Side-chain preferences of a minibinder directed at a Streptomyces tail assembly chaperone

The site studied on this Streptomyces tail assembly chaperone posed a problem of mixed chemistry. Its helices presented aliphatic and aromatic side chains interspersed with charged and polar ones, so a binder had to cover a nonpolar surface while leaving the neighbouring polar groups either solvated or paired. The starting design was a helical minibinder of 72 residues.

Target sequence: MATFSLDDIRSAADAKYGSTDIQIDDKTTVVLRNPLRLSKTERDELGSLQDKLDGDDALDQADVLADAIRLVAKDKKIAEKLIEQIDGDLALLAQVFSTYSKGTQAGEA

Starting binder sequence: SEEALRAARAYRRRVNQEFAAELEELEEEAARGGNAARALMKILMLAVESSYFQFYMDIIEEELEEEEEEEN

Here is the predicted structure of the unmutated complex.
């Protein structure tokens, strides 16, 4: 009979549903969690952000995209460092989101 | 059941190819700049959709693999 700790289960999930890790400097890595590791609330909030971009709301689009990064990030304080370095650069945002999407096996085929 | 497993894996490959093609289209849309933020958010939501699809297919393939083992 085998007993597994919650940490053992987390490690198995990390191995199977891997994150996208972005090293932003020598000491700092931002971990963007696989979508399966998000809570239902976090997934619902992502849908709300998408609706904001599709709607008529007068929103700063870079702020909405930054909120999406905050939602998927494992550590929101570290995510703020990535967001600050991106500084609204759409080309960097595109590469972050493209890399994230490919990491779920959608883009690597 | 072997035929079913092979069909499931072929279907998975086809859908993953469609995800890759959609990602390329969204990347081009983002590069054109007109609706860049919308295209980028769609790229993120594509990752969500793909993750659920992989999870679903993992379950199906595991069930089909167990059935094949039981038949052997």
């Amino acid at each position: 009979m085998a007993t597994f700790s919650l940490d053992d289960i987390r490690s198995a999930a990390d191995a199977k549903y891997g994150s996208t890790d972005i090293q932003i400097d020598d000491k700092t890595t931002v971990v963007l969690r696989n979508p399966l590791r998000l809570s239902k609330t976090e997934r619902d909030e992502l849908g709300s952000l998408q609706d904001k971009l599709d709607g008529d709301d007068a929103l700063d689009q870079a702020d909405v995209l930054a909120d999406a990064i905050r939602l998927v990030a494992k550590d929101k304080k570290i995510a703020e460092k990535l967001i600050e370095q991106i500084d609204g650069d759409l080309a960097l945002l595109a590469q972050v989101f493209s890399t994230y999407s490919k990491g779920t096996q959608a883009g690597e085929a | 059941s072997e035929e079913a497993l092979r069909a499931a894996r072929a279907y998975r490959r086809r859908v993953n190819q469609e995800f890759a093609a959609e990602l390329e289209e969204l990347e081009e849309e983002a590069a054109r700049g007109g609706n860049a933020a919308r295209a980028l958010m769609k790229i993120l939501m594509l990752a969500v959709e793909s993750s659920y699809f992989q999870f679903y297919m993992d379950i199906i393939e595991e069930e089909l693999e167990e059935e094949e083992e039981e038949e052997n």

All structures and binding outcomes described here were computed predictions, without experimental support.

In the starting model, the binder's second helix supplied most of the interface. Binder L40, M41, I43 and L44 covered a surface that included target L46, L53, L65 and F97, while binder V48, S51, Y52 and F55 gathered around target P35 and L36. From the first helix, binder L23 and E27 reached target S98, S101 and K102. Each variant was made from, and compared with, the best design then available, termed the reference. Mutations always denote binder residues.

(1) The binder with R12Y+M45T was predicted to underperform the reference by a wide margin. Binder R12, in the first helix, had made no lasting contact, whereas M45, in the second, had rested against target L46. The variant could not be placed reliably on the target. Loss of nonpolar contact with the shorter, more polar threonine was a plausible cause, but the two mutations were not separated.

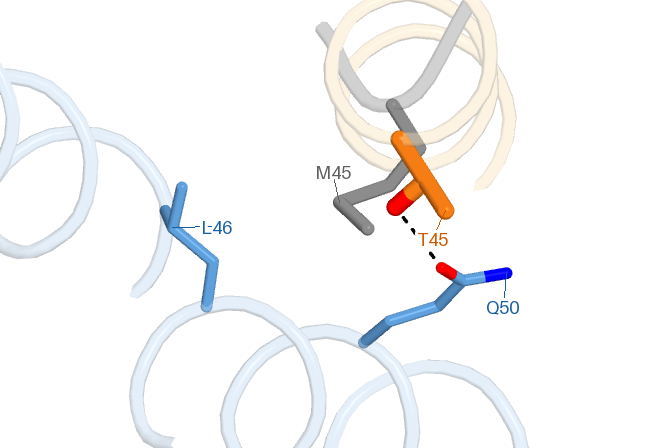
Binder mutation M45T, with the old side chain in gray, the new one in orange and target L46 and Q50 in blue. Only one of the repeated predictions is pictured each time, with dashes for its possible hydrogen bonds; the description keeps to bonds found in a majority of the models.

(2) Binding was modelled for L40W, which hurt it. The leucine, in the second helix, had sat among target L65, L93, A94 and F97. Tryptophan exchanged target L93 for S98, and binder L23 lost contact with target S101. The indole was probably too large for this hydrophobic pocket and extended toward its polar edge.

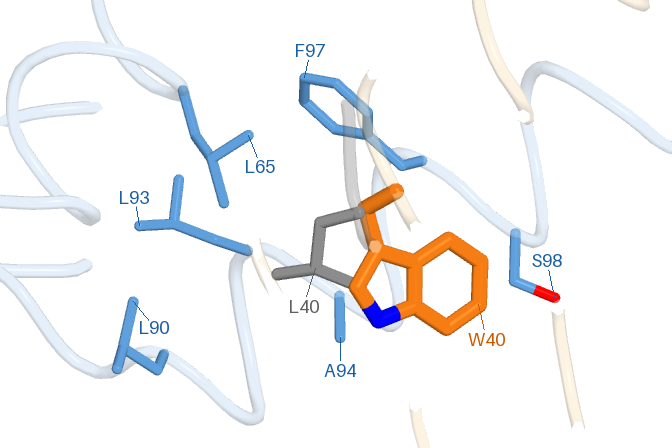
Binder mutation L40W among target L65, L90, L93, A94, F97 and S98.

(3) Relative to the reference, M41W+A47Y did not appreciably alter the predicted association. Binder W41 kept target Q50 and L53, gave up A68, met G47 and hydrogen-bonded to the backbone of L46. Further along the second helix, binder Y47 kept target Y100 and S101 but traded T104 for P35. Elsewhere binder M45 gained packing while L23, A37 and L40 lost some. Gains and losses may have cancelled, and the pair was not retained.

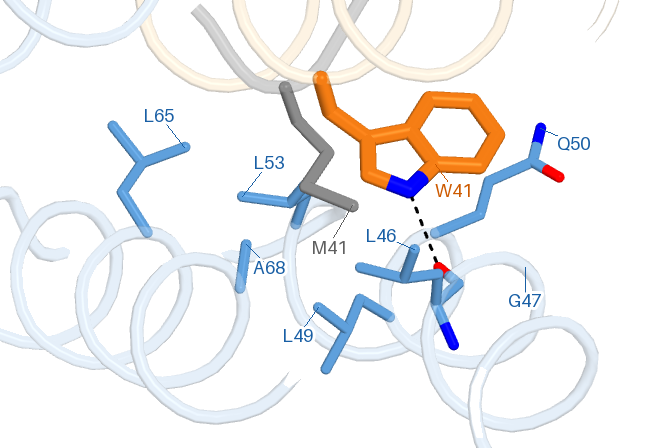
Binder mutation M41W near target L46, G47, Q50, L53 and A68.

(4) With M41R applied, binding was predicted to be sharply reduced. Methionine had lain against target L46, Q50, L53 and A68, and the arginine variant yielded no dependable model of the complex. The likely difficulty was the cost of desolvating a charged guanidinium group in largely nonpolar surroundings.

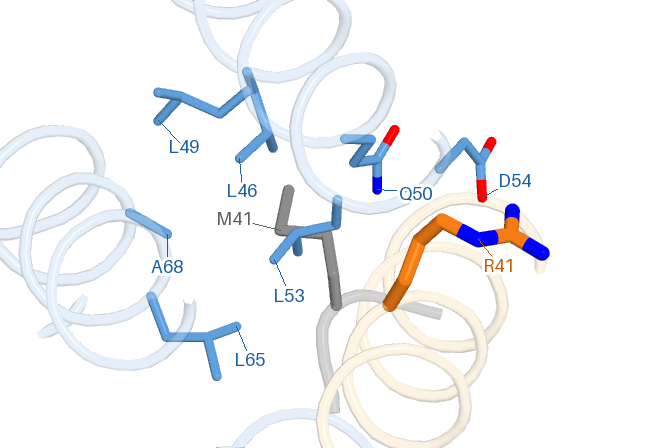
Binder mutation M41R with target L46, Q50, L53, D54 and A68.

(5) What L40F did to predicted binding was weaken it. The leucine's contacts with target L65, L93, A94 and F97 gave way to an uncertain binding mode, so no new contacts could be assigned. Together with L40W, the result suggested that this pocket accommodated aromatic rings poorly, despite their hydrophobicity.

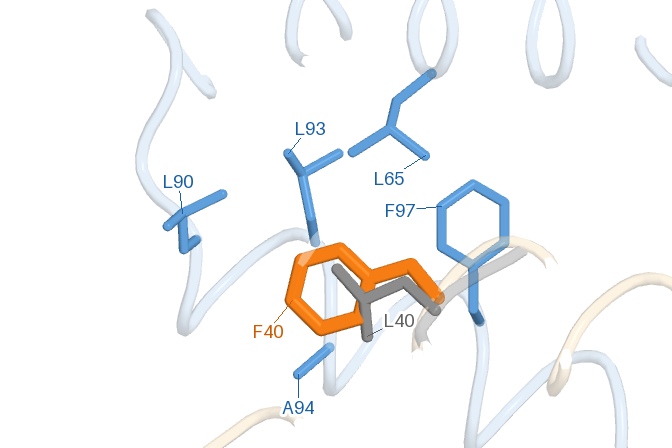
Binder mutation L40F beside target L65, L90, L93, A94 and F97.

(6) The binder with S51L+Y52E was computed to fall far short of the reference. In the second helix, binder S51 had touched target P35, and binder Y52 had lain against target L36 and R43, hydrogen-bonding to the latter. No credible bound arrangement emerged for the variant. Glutamate might in principle pair with the arginine but could hardly replace the ring's packing, and leucine may have crowded the proline. Either mutation could have been responsible.

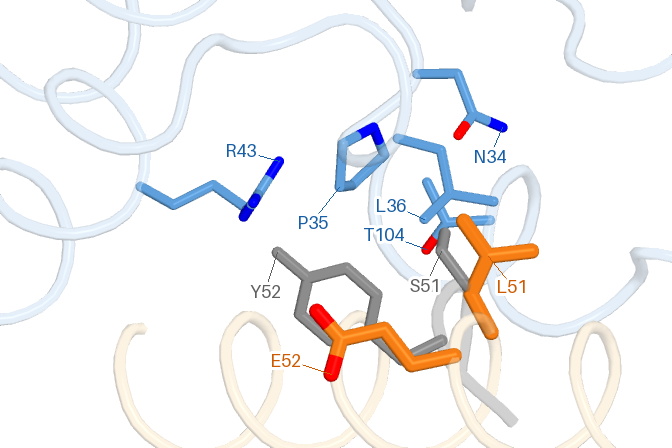
Binder mutations S51L+Y52E with target N34, P35, L36, R43 and T104.

(7) Binding was evaluated for M41V, which was predicted to hurt it. Valine kept target Q50 and L53 and met L49, but no longer reached L46 or A68. New contacts of binder M45 with target G47 and of binder S51 with target L36 did not compensate. Position 41 appeared to need more reach than a short, branched side chain offered.

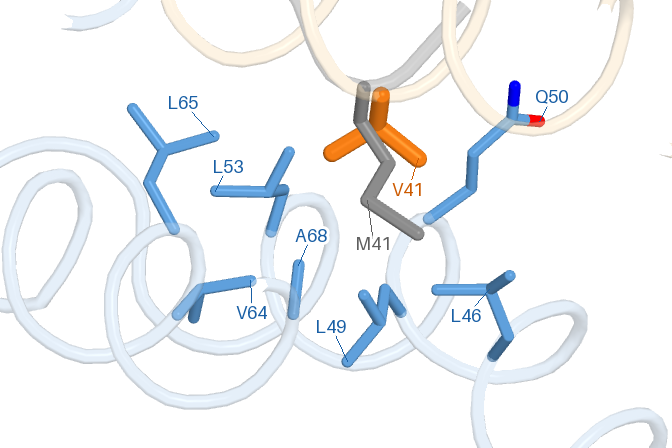
Binder mutation M41V near target L46, L49, Q50, L53 and A68.

(8) Relative to the reference, L40I greatly strengthened the predicted association. Isoleucine preserved the contacts with target L65, A94 and F97 and touched L90 in place of L93, while binder M41 gained target L65. Because leucine and isoleucine are isomers, the benefit presumably came from shape, with branching at the β-carbon fitting the pocket better and letting the adjacent methionine settle. This variant became the reference.

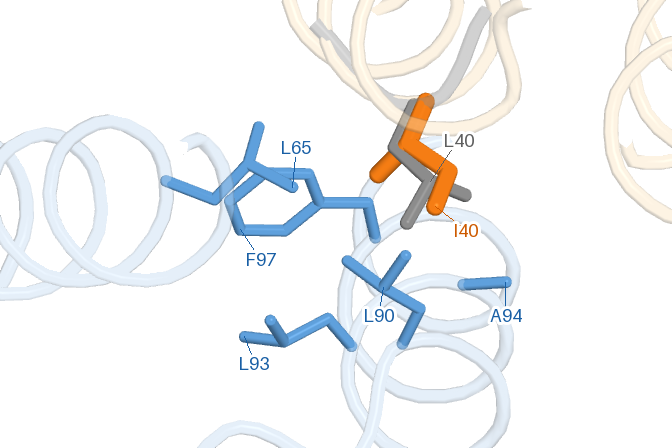
Binder mutation L40I among target L65, L90, L93, A94 and F97.

(9) With R38K applied, binding was expected to be maintained. The arginine, early in the second helix, had formed a salt bridge with target D54. Lysine preserved that bridge and also packed against the aspartate. Either cation seemed adequate, and the reference kept its arginine.

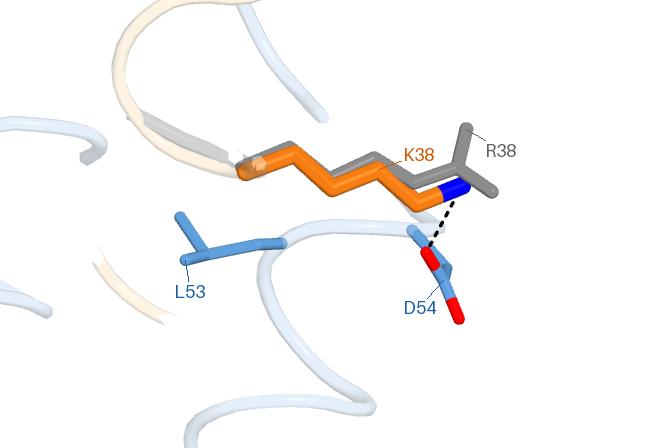
Binder mutation R38K beside target L53 and D54.

(10) The predicted effect of I40V+S51T was to weaken binding. Valine retained target L65, A94 and F97 but contacted L93 instead of L90, and threonine added target L36 to the serine's contact with P35. Being one carbon smaller than isoleucine, valine may have underfilled the pocket despite sharing its branching, although an effect of S51T could not be excluded.

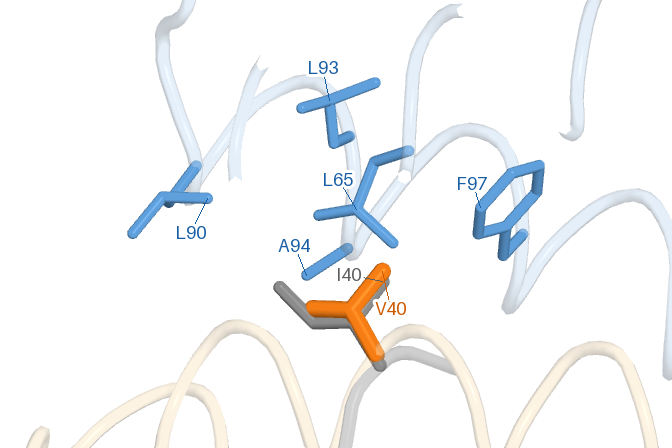
Binder mutation I40V with target L65, L90, L93, A94 and F97.

(11) The binder with S50R+Q54N was predicted to outbind the reference. Both original residues, in the second helix, had only grazed target T104 and Q105. Binder R50 hydrogen-bonded to target S101, including its backbone, and to T104, and lay along Q105. Binder N54 met target E108, and binder M45 gained packing against target L46 and Q50. Arginine's length and multiple donors plausibly suited this polar end of a target helix, but neither mutation was tested alone. Both were carried forward, with L40I, in the new reference.

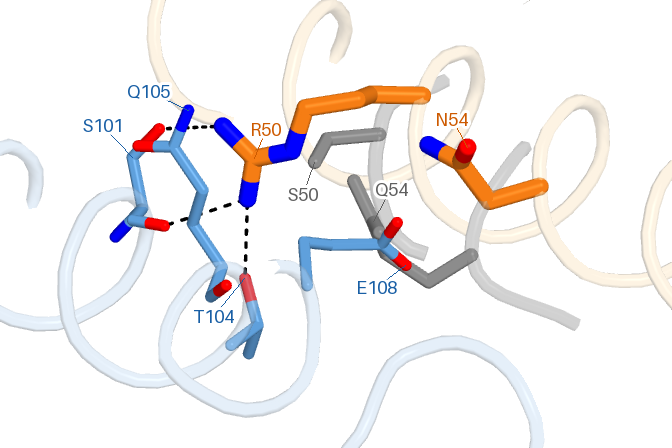
Binder mutations S50R+Q54N with target S101, T104, Q105 and E108.

(12) Binding was modelled for L23F, which hurt it severely. The leucine, in the first helix, had leaned on target K102, whereas phenylalanine lay against target S101. The salt bridge from binder E27 to target K102 disappeared, as did a hydrogen bond from binder R50 to target S101. The ring apparently disturbed these polar pairings, at a cost that a new contact between binder A37 and target L53 did not repay.

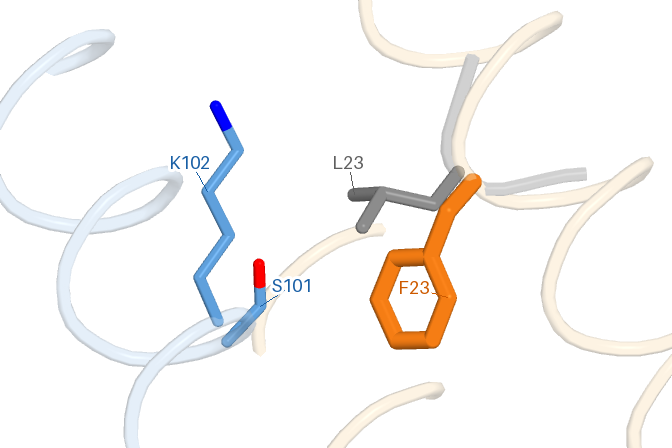
Binder mutation L23F beside target S101 and K102.

(13) Relative to the reference, S51Y greatly weakened the computed association. Serine had fitted against target P35 and L36. Tyrosine additionally reached target Y17, N34 and T104 and hydrogen-bonded to N34, but binder R50 lost hydrogen bonds to target S101 and T104. The bulky side chain thus seemed to acquire its contacts at the expense of more valuable ones made by its neighbour.

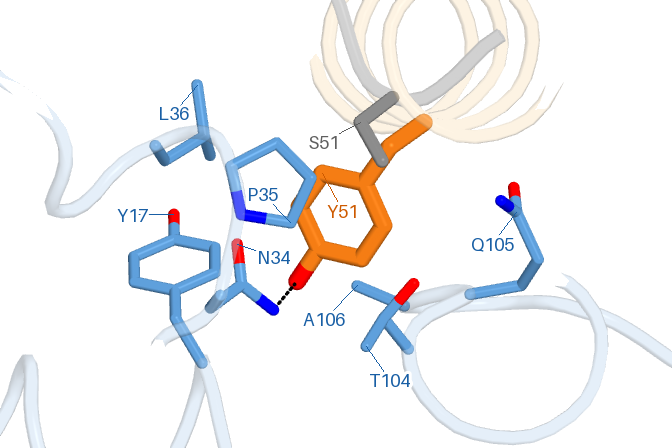
Binder mutation S51Y among target Y17, N34, P35, L36 and T104.

(14) With R38K+K42D applied, predicted binding was essentially maintained. Lysine at position 38 kept both the packing and the salt bridge with target D54. One turn along the helix, binder K42 had only brushed target Q50, and aspartate formed a hydrogen bond to it. Such a bond may have offered little advantage over hydration, and neither mutation was kept.

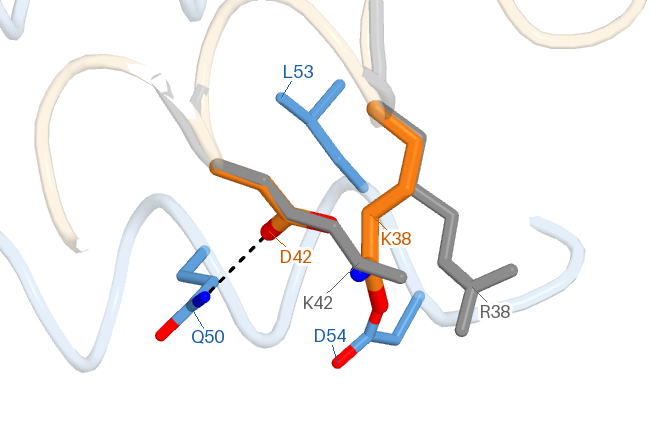
Binder mutations R38K+K42D with target Q50, L53 and D54.

(15) What R12D+N54Y did to modelled binding was weaken it drastically. Binder R12 had been in marginal contact with target E108, against which binder N54 had packed. The variant had no well-defined position on the target. Aspartate may have repelled the glutamate, or tyrosine may have been too large to replace the asparagine, and these explanations could not be distinguished.

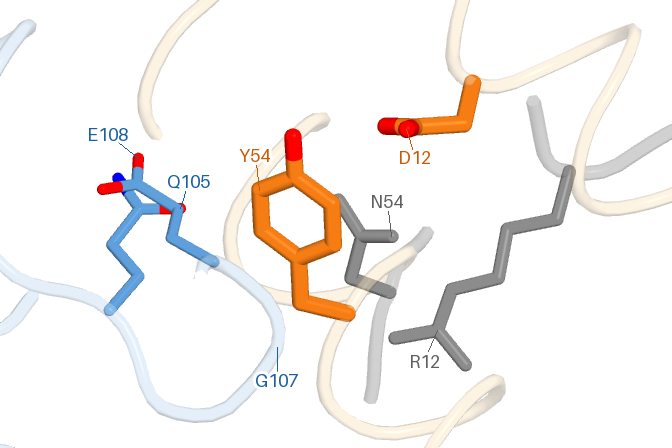
Binder mutations R12D+N54Y with target Q105, G107 and E108.

(16) The binder with L23F+K42D was predicted to underperform the reference. Binder D42 again hydrogen-bonded to target Q50, which binder R38 now also touched. Phenylalanine again contacted target S101 instead of K102, with the same polar losses at binder E27 and R50 as in variant 12, and binder A47 lost target Y100. Since L23F had been unfavourable alone, it was the likelier cause.

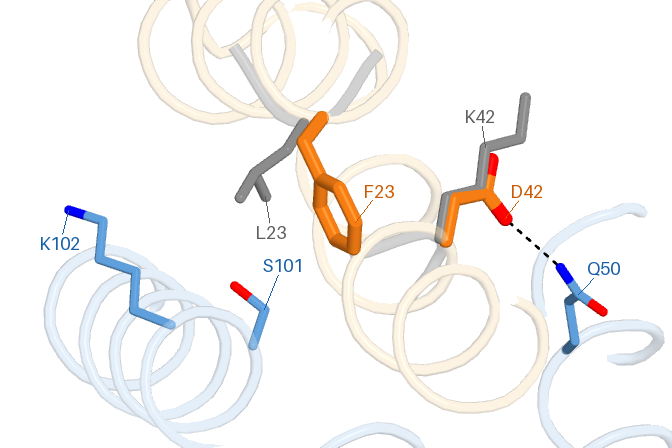
Binder mutations L23F+K42D with target Q50, S101 and K102.

(17) Binding was evaluated for L23F+R38K, which was predicted to impair it. The shift of binder position 23 from target K102 to S101 recurred, along with the losses at binder E27, A47 and R50. Binder K38 lacked the arginine's salt bridge to target D54 and only skimmed target L53. The repeated pattern again implicated phenylalanine, although the contacts did not explain why both double mutants suffered less than L23F alone.

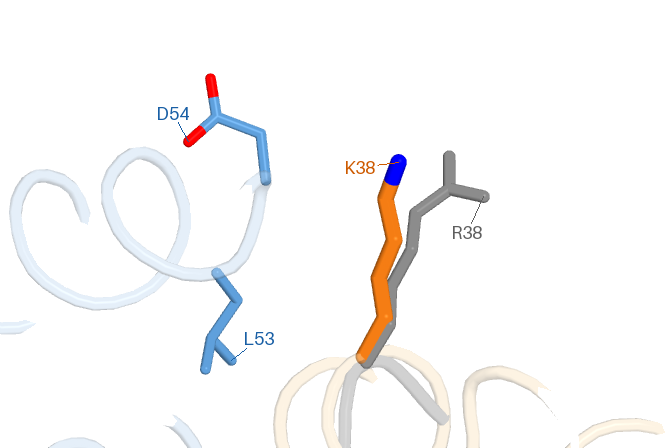
Binder mutation R38K near target L53 and D54.

(18) Relative to the reference, E25R left the predicted association about the same. Neither glutamate nor arginine at this first-helix position made a persistent contact with the target. The charge reversal was probably tolerated because it lay outside the interface, and it was not adopted.

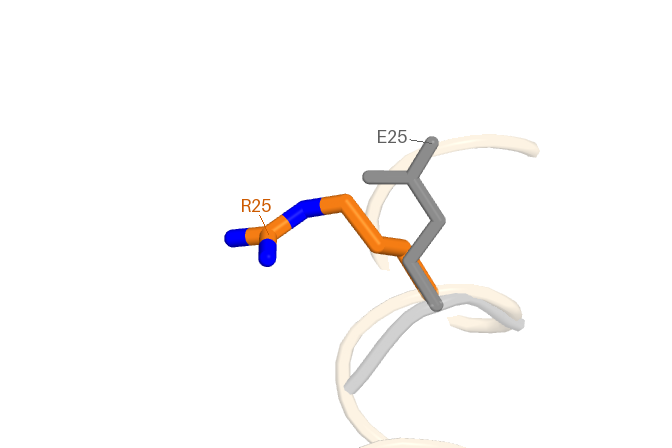
Binder mutation E25R, with no target residue close enough to be drawn.

(19) With R38K applied alone to the current reference, binding was expected to be maintained. Lysine rested against target L53 and D54 but did not reproduce the arginine's salt bridge with D54. As the mutation had also been neutral in variant 9, where the bridge survived, this ion pair probably contributed little. The reference was left unchanged.

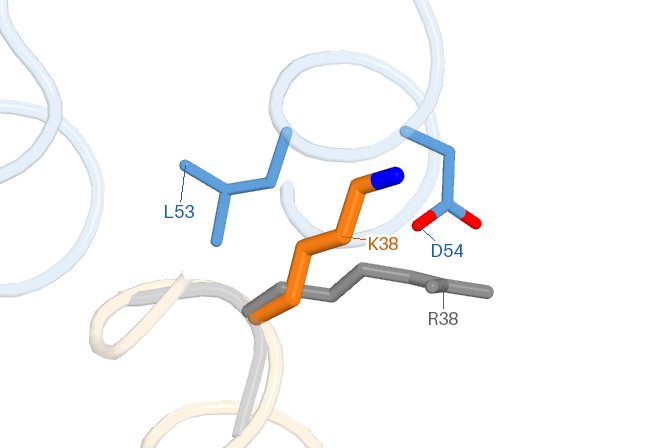
Binder mutation R38K alongside target L53 and D54.

The best design overall was variant 11, which carried L40I+S50R+Q54N. Its interface was modelled with confidence, and it was predicted to bind far better than the starting design.

Final binder sequence: SEEALRAARAYRRRVNQEFAAELEELEEEAARGGNAARAIMKILMLAVERSYFNFYMDIIEEELEEEEEEEN

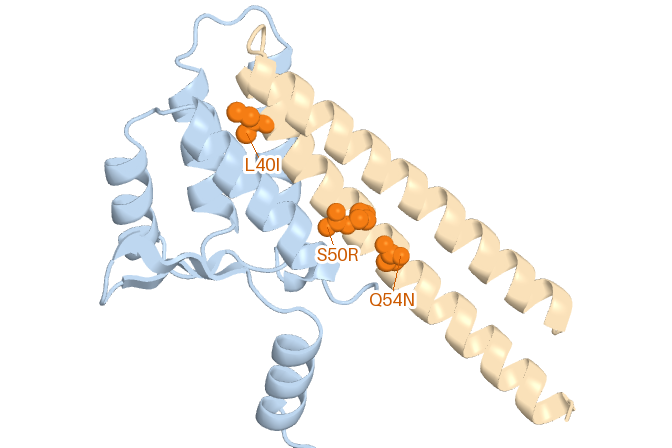
The whole final complex, with the target in pale blue, the binder in pale orange and the side chains that differ from the start as orange spheres.

Taken together, the predictions favoured a closely fitted hydrophobic core on the binder's second helix. Binder position 40, facing target L65, A94 and F97, was best served by isoleucine. Both aromatic replacements fared worse than leucine, and valine, tested only alongside S51T, fared worse than isoleucine. Binder position 41 appeared to need a long, uncharged side chain such as methionine to span target L46, L53, L65 and A68. Valine and especially arginine were disfavoured there, while tryptophan was tolerated in company with A47Y. Binder I43, L44, M45, A47, V48, Y52 and F55 extended the nonpolar face, although none was mutated alone.

At the polar margin, the predictions favoured binder R50 together with N54, set against target S101, T104, Q105 and E108. They also favoured leucine at binder position 23 and the small serine at 51, since aromatic rings at either position coincided with lost hydrogen bonding by binder R50. Binder positions 25, 38 and 42 tolerated the charged substitutions tried, without evident benefit. The models thus argued against placing charge in the core, shortening or overfilling its closely fitted positions, and adding bulk that disrupted the polar contacts nearby.